The target is a four-helix bundle protein from an unclassified member of Candidatus Saccharibacteria, and the sequence shown may be one domain of a longer chain. The binder is a 64-residue minibinder. No design here has been made or tested in a laboratory: the structures are computed, and so are the effects on binding.

Target sequence: MSEENKYLLEERTLEFSVRIVKHCSRLKQPALQSIRDQLIRSATSIGANYAEANNAASRTDFRNKIFIAKKEAAETKYWLSLIIKLGDDTEEAQYLKEEAQGILMTLQKIINTLRDKSENRKR

The site on the target combines helix surface with nearby loop residues. Leu9, Arg12, Tyr50, Asn54, Arg59, Phe62, Lys109, Ile110, Thr113 and Leu114 lie in helices, while Tyr7, Leu8 and the stretch from Ala56 to Ser58 lie in loops. It is a mixed surface, with greasy patches bordered by the positive charges of Arg12, Arg59 and Lys109.

Starting binder sequence: DDDDDDEAADRAFINFLTSLTNILQEGAKGFTKADADALRKKFGVSKEDYEEVKPFIDDIIKSQ

This is the structural model for those sequences.
């Protein structure tokens, strides 16, 4: 991937998904298998929903896909917090948690922008 | 179709907001409202739709 593409949110979420899958492949404990599966599902769904949002035919569909991507980012943070408390308190797990938070905050800013216009029309 | 113009406007808006999102992540120092208006024109976004994302543009500028 070119250095110029690392600023694209779509590429950021793709790289995040890759790092999550690689990190989860290092978690060999059988007791964590279900948690790893959930973490991978939620983490990879962030980028998948963002990619769908970028190809939406309407801003309503765009907003709905962004909202889903944000919810997946929040779930991903939960799973990362869980594996950290279960003993995976590594630099990589902490980095991934912070990265999930950064992606979540960017998605939240998009949502707030679209919601602020609606809130301003309330009486 | 009577909705074709709305779809084109929505896609222009989505492309504009996506580009602004990438600028926010880049941390583009010196980004101004004039830069945002130039970008709006590049994507063909109406001034009405520009006002919808103006708080996001303000956040980019304040993040400097």
């Amino acid at each position: 991937m070119s250095e110029e593409n690392k600023y694209l949110l779509e590429e950021r979420t793709l790289e995040f998904s890759v790092r999550i899958v690689k990190h989860c492949s290092r978690l060999k404990q059988p007791a964590l298998q279900s948690i790893r599966d959930q973490l991978i599902r939620s983490a990879t769904s962030i980028g998948a929903n963002y990619a769908e949002a970028n190809n939406a035919a309407s801003r309503t569909d765009f907003r709905n896909k962004i909202f889903i991507a944000k919810k997946e980012a929040a779930e991903t943070k939960y799973w990362l917090s869980l594996i950290i408390k279960l003993g995976d308190d590594t630099e990589e797990a902490q980095y991934l948690k912070e990265e999930a938070q950064g992606i979540l905050m960017t998605l939240q800013k998009i949502i707030n922008t679209l919601r602020d216009k609606s809130e301003n029309r309330k009486r | 179709d009577d909705d074709d113009d709305d779809e084109a406007a929505d896609r222009a808006f989505i492309n504009f907001l996506t580009s602004l999102t990438n600028i926010l992540q880049e941390g583009a120092k010196g980004f101004t409202k004039a830069d945002a208006d130039a970008l709006r024109k590049k994507f063909g976004v109406s001034k009405e739709d520009y006002e919808e994302v103006k708080p996001f543009i303000d956040d980019i500028i304040k993040s400097q």

In the starting model, binder helix 1 supplies most of the contacts. Phe13, Ile14 and Leu17 cover target Phe62, Leu114 and their neighbors, Asp10 pairs with target Arg59, and Asn22 and Gln25 reach the Tyr7 to Leu9 stretch. Binder helix 3 adds Phe56 over target Lys109 and Thr113, plus acids facing Arg59 and Lys109. Each round mutates the baseline, meaning the best design so far, and a design replaces the baseline only if it is predicted to be better.

The first round tests Phe13Leu, in binder helix 1. The mutation is predicted to bind worse, so the baseline stays. Phe13 packs against both Arg59 and Leu114 of the target, whereas Leu13 keeps only the Leu114 contact. A likely reason is that the smaller, non-aromatic side chain covers less of the arginine.

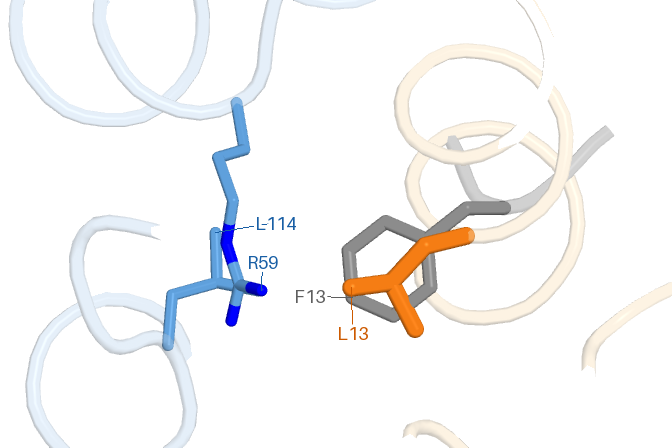
Phe13Leu in the binder, with the old side chain gray, the new one orange, and target residues Arg59 and Leu114 blue. Dashes in these pictures mark polar contacts in a single prediction; the description keeps to bonds found in a majority of the models.

The next round moves to binder helix 3 with Phe56Tyr. Predicted binding is unchanged, and the baseline is kept. Tyr56 still lies against target Lys109 and Thr113, as Phe56 does, which probably reflects how alike the two aromatic rings are. Around it, the model loses the salt bridge from binder Asp59 to target Lys109 and the hydrogen bond from binder Thr18 to target Asn54, while binder Leu17 gains Ile110. These shifts leave no net effect.

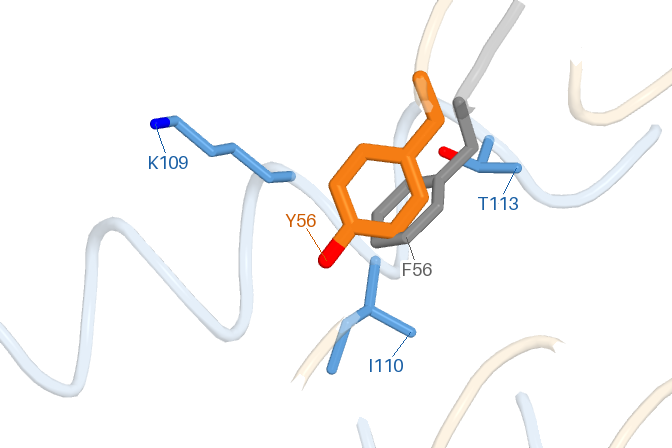
Phe56Tyr in the binder, with target residues Lys109, Ile110 and Thr113.

Four mutations come together in this round: Ile14Lys in helix 1, and Asp49Glu, Glu52Gly and Phe56Met in helix 3. The combination is predicted to be strongly deleterious, and the baseline stands. The model no longer places the binder with confidence, so there are no new contacts to read. In the baseline, Ile14 sits on target Ala56 and Phe62, Asp49 and Glu52 both pair with Arg59, and Phe56 covers Lys109 and Thr113. Putting a charged lysine where a greasy side chain meets Phe62 may contribute, but the four effects cannot be separated.

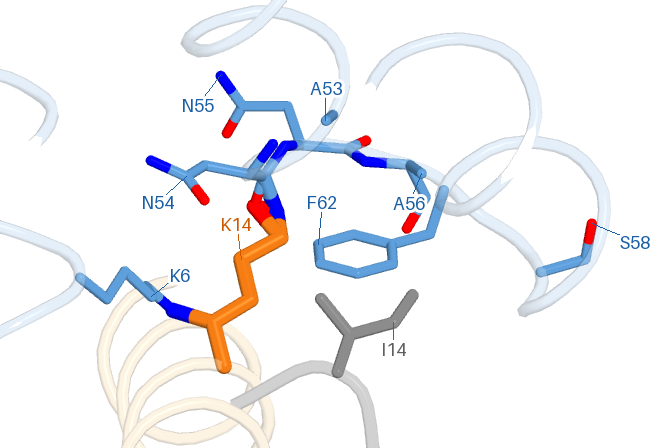
Ile14Lys in the binder, with target residues Lys6, Ala53, Asn54, Asn55, Ala56, Ser58 and Phe62.

Glu7Asp, Ala9Asp and Gln25Glu in helix 1 are now combined with Val53Ala in helix 3. This design scores below the baseline, which is retained. Glu25 gains a salt bridge with target Arg12 and a hydrogen bond to Thr106, but gives up Gln25's hydrogen bond to the backbone of Tyr7. Meanwhile Asp7 and Ala53 make only slight contact with target Ala57 and Thr113, where the longer Glu7 and larger Val53 pack properly. The shorter side chains may cost more than the new charge pair returns, although the round does not isolate any one of them.

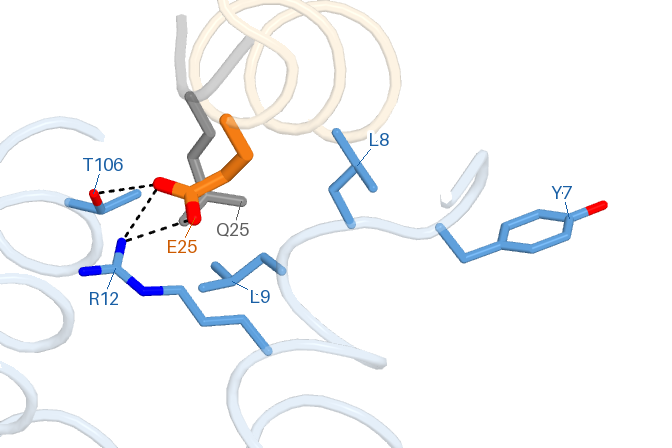
Gln25Glu in the binder, with target residues Tyr7, Leu8, Leu9, Arg12 and Thr106.

Thr21Tyr is tested alone, in the middle of helix 1. It is predicted to be highly deleterious, and the baseline remains in place. Thr21 rests on target Ile110; with tyrosine there, the model finds no reliable placement for the binder. The simplest inference is size, since a bulky ring replaces a small side chain at a position facing the target.

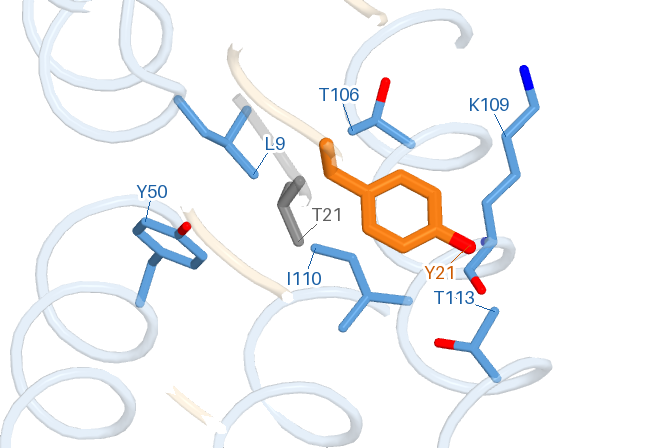
Thr21Tyr in the binder, with target residues Leu9, Tyr50, Thr106, Lys109, Ile110 and Thr113.

Another set of four follows, all in helix 1: Ala9Leu, Arg11Phe, Leu17Thr and Leu24Ile. Predicted binding is sharply reduced, and the baseline does not change. Confidence in the bound arrangement is lost again. Before mutation, Arg11 hydrogen-bonds to the backbone of target Ala56, Leu17 packs on Phe62 and Leu114, and Leu24 lies on Lys109. Thr17 is smaller and more polar than leucine, which may weaken the greasy contact, but the blame cannot be assigned to one mutation.

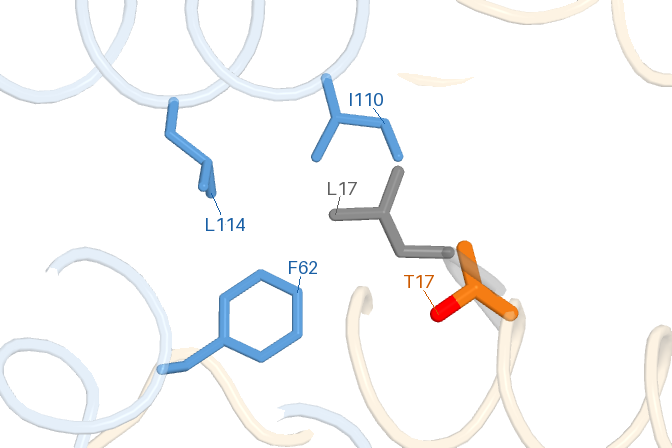
Leu17Thr in the binder, with target residues Phe62, Ile110 and Leu114.

Position 25 in helix 1 returns with a single mutation, Gln25Val. It is predicted to be beneficial and becomes the new baseline. Gln25 hydrogen-bonds to target Arg12 and to the backbone of Tyr7, and also packs on Leu9. Val25 gives up both hydrogen bonds and keeps only the Leu9 contact. The result suggests that a greasy side chain against Leu9 is worth more here than the polar contacts.

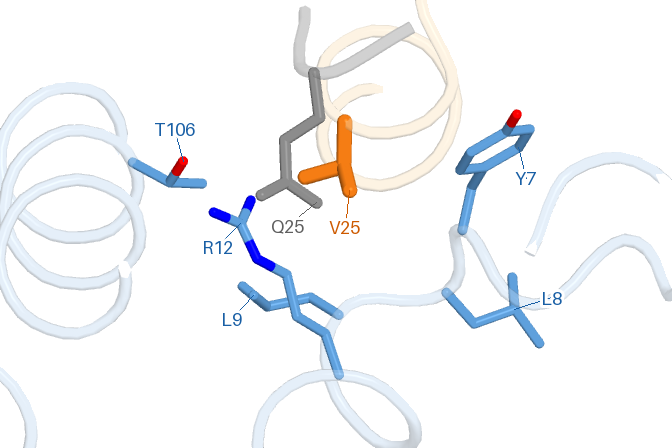
Gln25Val in the binder, with target residues Tyr7, Leu8, Leu9, Arg12 and Thr106.

With Val25 in place, the next combination is Asp2Ser in a loop, Ala34Ser in helix 2, and Glu48Asp and Glu52Gln in helix 3. The design scores above the baseline and takes its place, carrying all four mutations forward. Only position 52 touches the target directly. Glu52 pairs with Arg59 and packs on Lys117, while Gln52 instead hydrogen-bonds to the backbone of Thr113. Elsewhere, binder Thr18 trades its hydrogen bond with target Asn54 for packing on Phe62, and Thr21 picks up Leu9. Losing one acid near Arg59 is evidently tolerable in this setting, perhaps because Asp10 and Asp49 still pair with it, but the contacts do not show which mutation brings the gain.

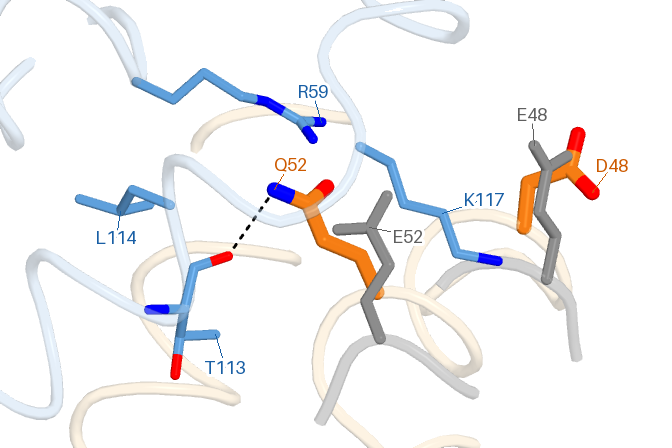
Glu52Gln and Glu48Asp in the binder, with target residues Arg59, Thr113, Leu114 and Lys117.

Lys33Leu changes a helix 2 residue that has no steady contact with the target. The mutation is predicted to be severely deleterious, so the baseline holds. The complex can no longer be modelled with confidence. As Lys33 makes no contact to lose, the interface does not explain the result; an effect on the binder itself is possible but not shown.

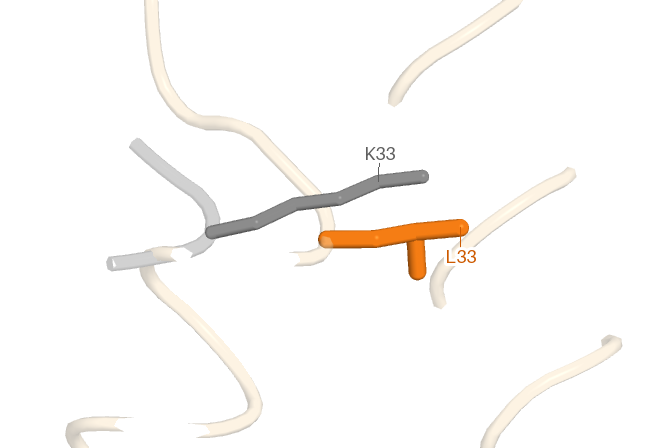
Lys33Leu in the binder, at a position with no target residue close enough to be drawn.

Next come Asn22Asp in helix 1 and Gln52Val, Phe56Trp and Asp59Ser in helix 3. Together they are predicted to bind much worse, and the baseline is unchanged. Many contacts survive: Asp22 still hydrogen-bonds to the target backbone at Leu9 and adds Leu8, and Trp56 covers Lys109, Ile110 and Thr113. On the other side of the ledger, Val52 cannot replace Gln52's hydrogen bond to the Thr113 backbone, and Ser59, being uncharged, ends the salt bridge with Lys109. Those two losses are plausible contributors, but the size of the drop goes beyond what the contacts make clear.

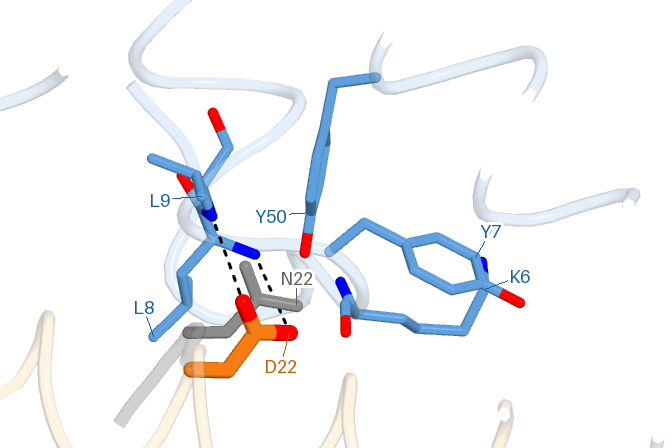
Asn22Asp in the binder, with target residues Lys6, Tyr7, Leu8, Leu9 and Tyr50.

Thr18Ile is a single mutation in helix 1. It is predicted to be neutral, and the baseline stays as it is. Thr18 packs on target Phe62; Ile18 does the same and also reaches Asn54. The larger greasy side chain evidently fits, yet its extra contact brings no predicted gain.

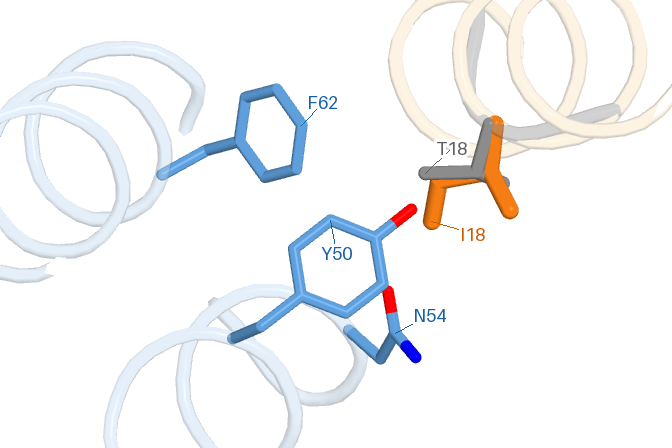
Thr18Ile in the binder, with target residues Tyr50, Asn54 and Phe62.

Helix 1 takes four mutations at once in this round: Glu7Lys, Arg11Lys, Leu17Phe and Leu24Val. The combination is predicted to bind worse, leaving the baseline where it is. Phe17 reaches more of the target than Leu17, touching Phe62, Ile110, Thr113 and Leu114 rather than Thr113 alone. Against that, Lys11 loses the hydrogen bond to the Ala56 backbone, and Lys7 and Val24 only graze Ala57 and Lys109. Binder Gln52 and Asp59 also lose their polar contacts with Thr113 and Lys109. A larger ring at position 17 therefore does not make up for the rest, though its own effect stays hidden.

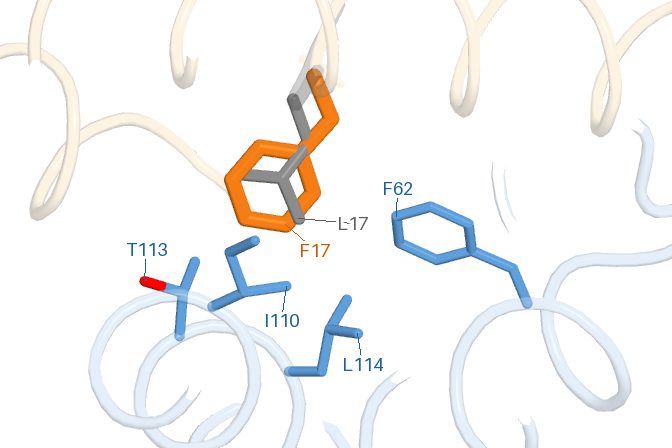
Leu17Phe in the binder, with target residues Phe62, Ile110, Thr113 and Leu114.

Glu26Ala lies near the end of helix 1. Predicted binding is unchanged, and the baseline is kept. Glu26 makes only light contact with target Tyr7, while the smaller, uncharged Ala26 packs on it. The acid's charge appears to contribute little here.

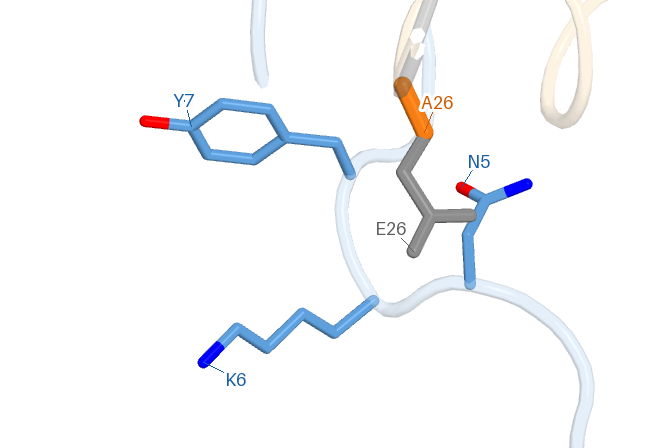
Glu26Ala in the binder, with target residues Asn5, Lys6 and Tyr7.

In helix 3, Glu51Leu swaps a charged side chain for a greasy one. The outcome is predicted to be neutral, and the baseline remains. Neither Glu51 nor Leu51 holds a steady contact with the target, which fits the lack of effect.

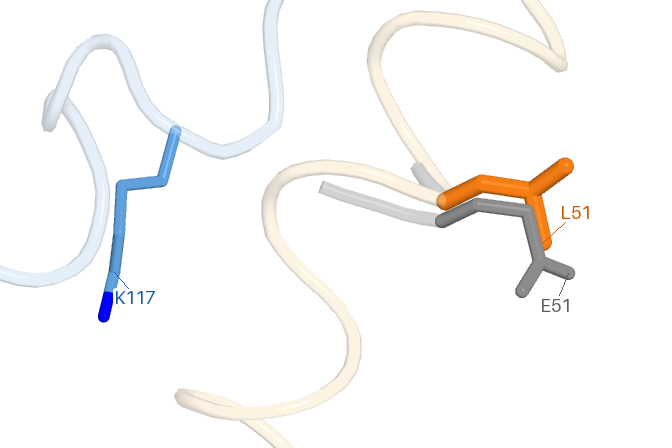
Glu51Leu in the binder, with target residue Lys117.

Val25Ala revisits position 25. It is predicted to be strongly deleterious, and Val25 stays in the baseline. Val25 packs on target Leu9, but Ala25 has no steady contact with the target, and nearby Thr21 loses Leu9 as well. Alanine is probably too small to cover this greasy spot.

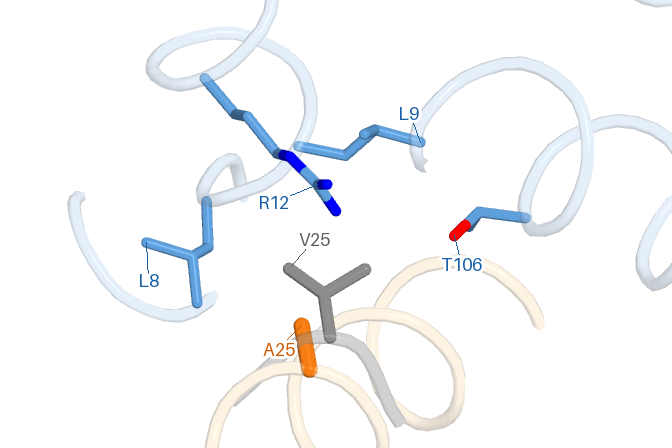
Val25Ala in the binder, with target residues Leu8, Leu9, Arg12 and Thr106.

The following round joins Ser2Asp in the loop, Thr18Phe in helix 1, and Glu51Asp and Gln52Glu in helix 3. The design scores far below the baseline, which is not replaced. The binder has no dependable modelled position. Residues 2 and 51 make no steady contact in the baseline, while Thr18 packs on target Phe62 and Gln52 hydrogen-bonds to the Thr113 backbone. The bulk of Phe18 is one possible cause, but the mutations are not tested apart.

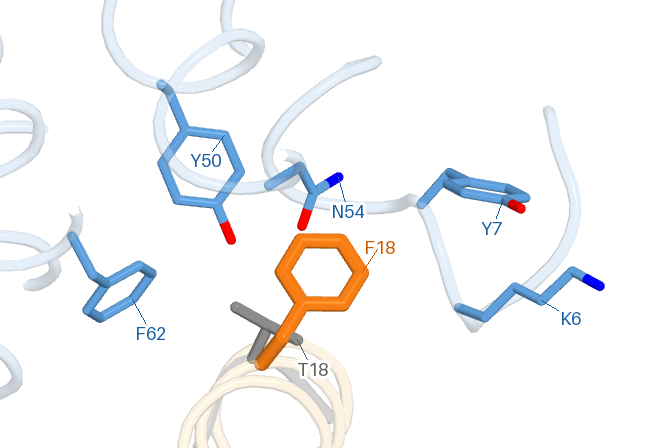
Thr18Phe in the binder, with target residues Lys6, Tyr7, Tyr50, Asn54 and Phe62.

Ala9Gly, Phe13His and Leu17Phe in helix 1 now accompany Gln52Tyr in helix 3. Predicted binding is greatly reduced, and the baseline carries on. Here too, the pose is too uncertain to interpret. Phe13 normally covers target Arg59 and Leu114, and the more polar His13 may suit that greasy contact less well. Gln52's hydrogen bond to the Thr113 backbone is also at stake, so the cause remains shared.

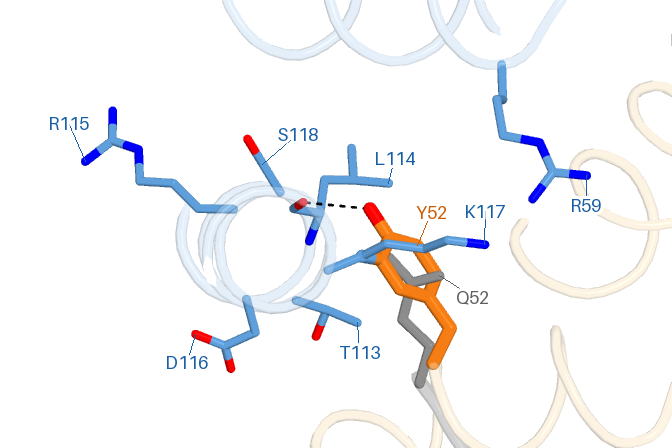
Gln52Tyr in the binder, with target residues Arg59, Thr113, Leu114, Arg115, Asp116, Lys117 and Ser118.

Leu17Gln and Leu24Asn in helix 1 are paired with Asp49Asn and Phe56His in helix 3. The set is predicted to be markedly deleterious, and the baseline is unaltered. No trustworthy complex emerges from the modelling. The baseline residues pack on target Thr113 (Leu17), Lys109 (Leu24), and Lys109 with Ile110 (Phe56), while Asp49 pairs with Arg59. Three greasy side chains become more polar and one negative charge disappears, a combined loss that plausibly explains the result without ranking its parts.

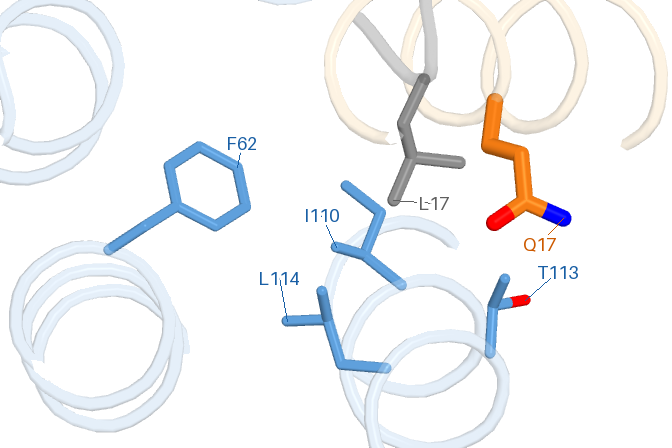
Leu17Gln in the binder, with target residues Phe62, Ile110, Thr113 and Leu114.

Thr18Ser makes a small change in helix 1. It is predicted to be neutral, and the baseline stays. Ser18 gives up the packing on target Phe62 and hydrogen-bonds to Asn54 instead, while binder Thr21 loses its contact with Leu9. The polar contact may offset the lost packing.

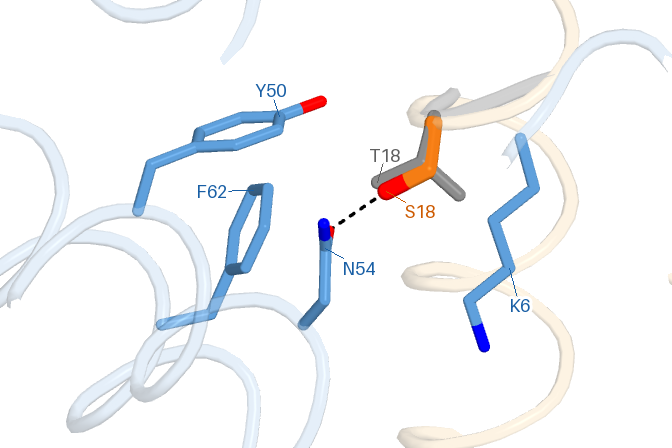
Thr18Ser in the binder, with target residues Lys6, Tyr50, Asn54 and Phe62.

The best design overall is therefore the baseline carrying Gln25Val, Asp2Ser, Ala34Ser, Glu48Asp and Glu52Gln. It is predicted to bind better than the starting design, and its interface is modelled with confidence.

Final binder sequence: DSDDDDEAADRAFINFLTSLTNILVEGAKGFTKSDADALRKKFGVSKDDYEQVKPFIDDIIKSQ

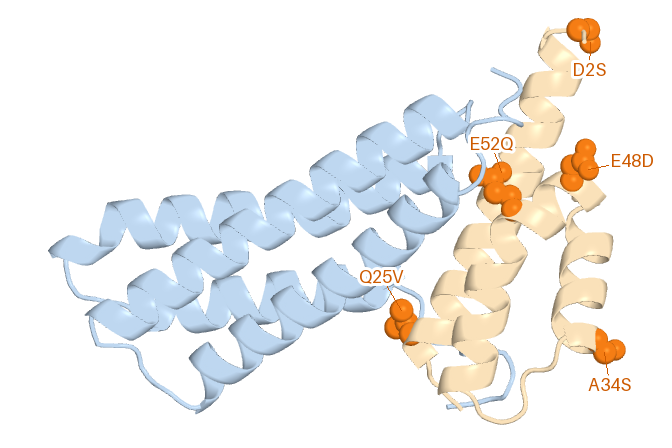
The whole final complex, with the target pale blue, the binder pale orange, and the side chains that differ from the start shown as orange spheres.

What the predictions favor for this target is a mostly greasy helix 1, supported by helix 3 and edged with well-placed polar and acidic groups. The clearest lesson is at binder position 25, which faces target Leu9: valine is predicted to be better than glutamine, and alanine much worse than valine. Position 13 favors phenylalanine over leucine against Arg59 and Leu114. Position 21 needs to stay small, as tyrosine is strongly disfavored. Position 18 is forgiving, with threonine, serine and isoleucine predicted to be equivalent; phenylalanine appears there only in a failed combination.

At position 56, phenylalanine and tyrosine are interchangeable beside Lys109. Leucine at 17 and 24 and isoleucine at 14 are sensible to keep, because every design that replaces them is predicted to be worse, though always with other mutations present. The same doubt applies to Arg11 and Asn22, which hydrogen-bond to the target backbone, and to Asp49, which pairs with Arg59. Asp10 also pairs with Arg59 and is never varied. Glutamine at 52 belongs to an improved combination, so it is a reasonable choice rather than a proven one.

The things to avoid are bulk at position 21, too small a side chain at 25, and several simultaneous changes to the greasy core. Adding contacts is no guarantee of a better prediction, as Thr18Ile shows. Nor are residues away from the interface automatically free to change: Glu51Leu is neutral, but Lys33Leu is predicted to be severely harmful without touching the target at all.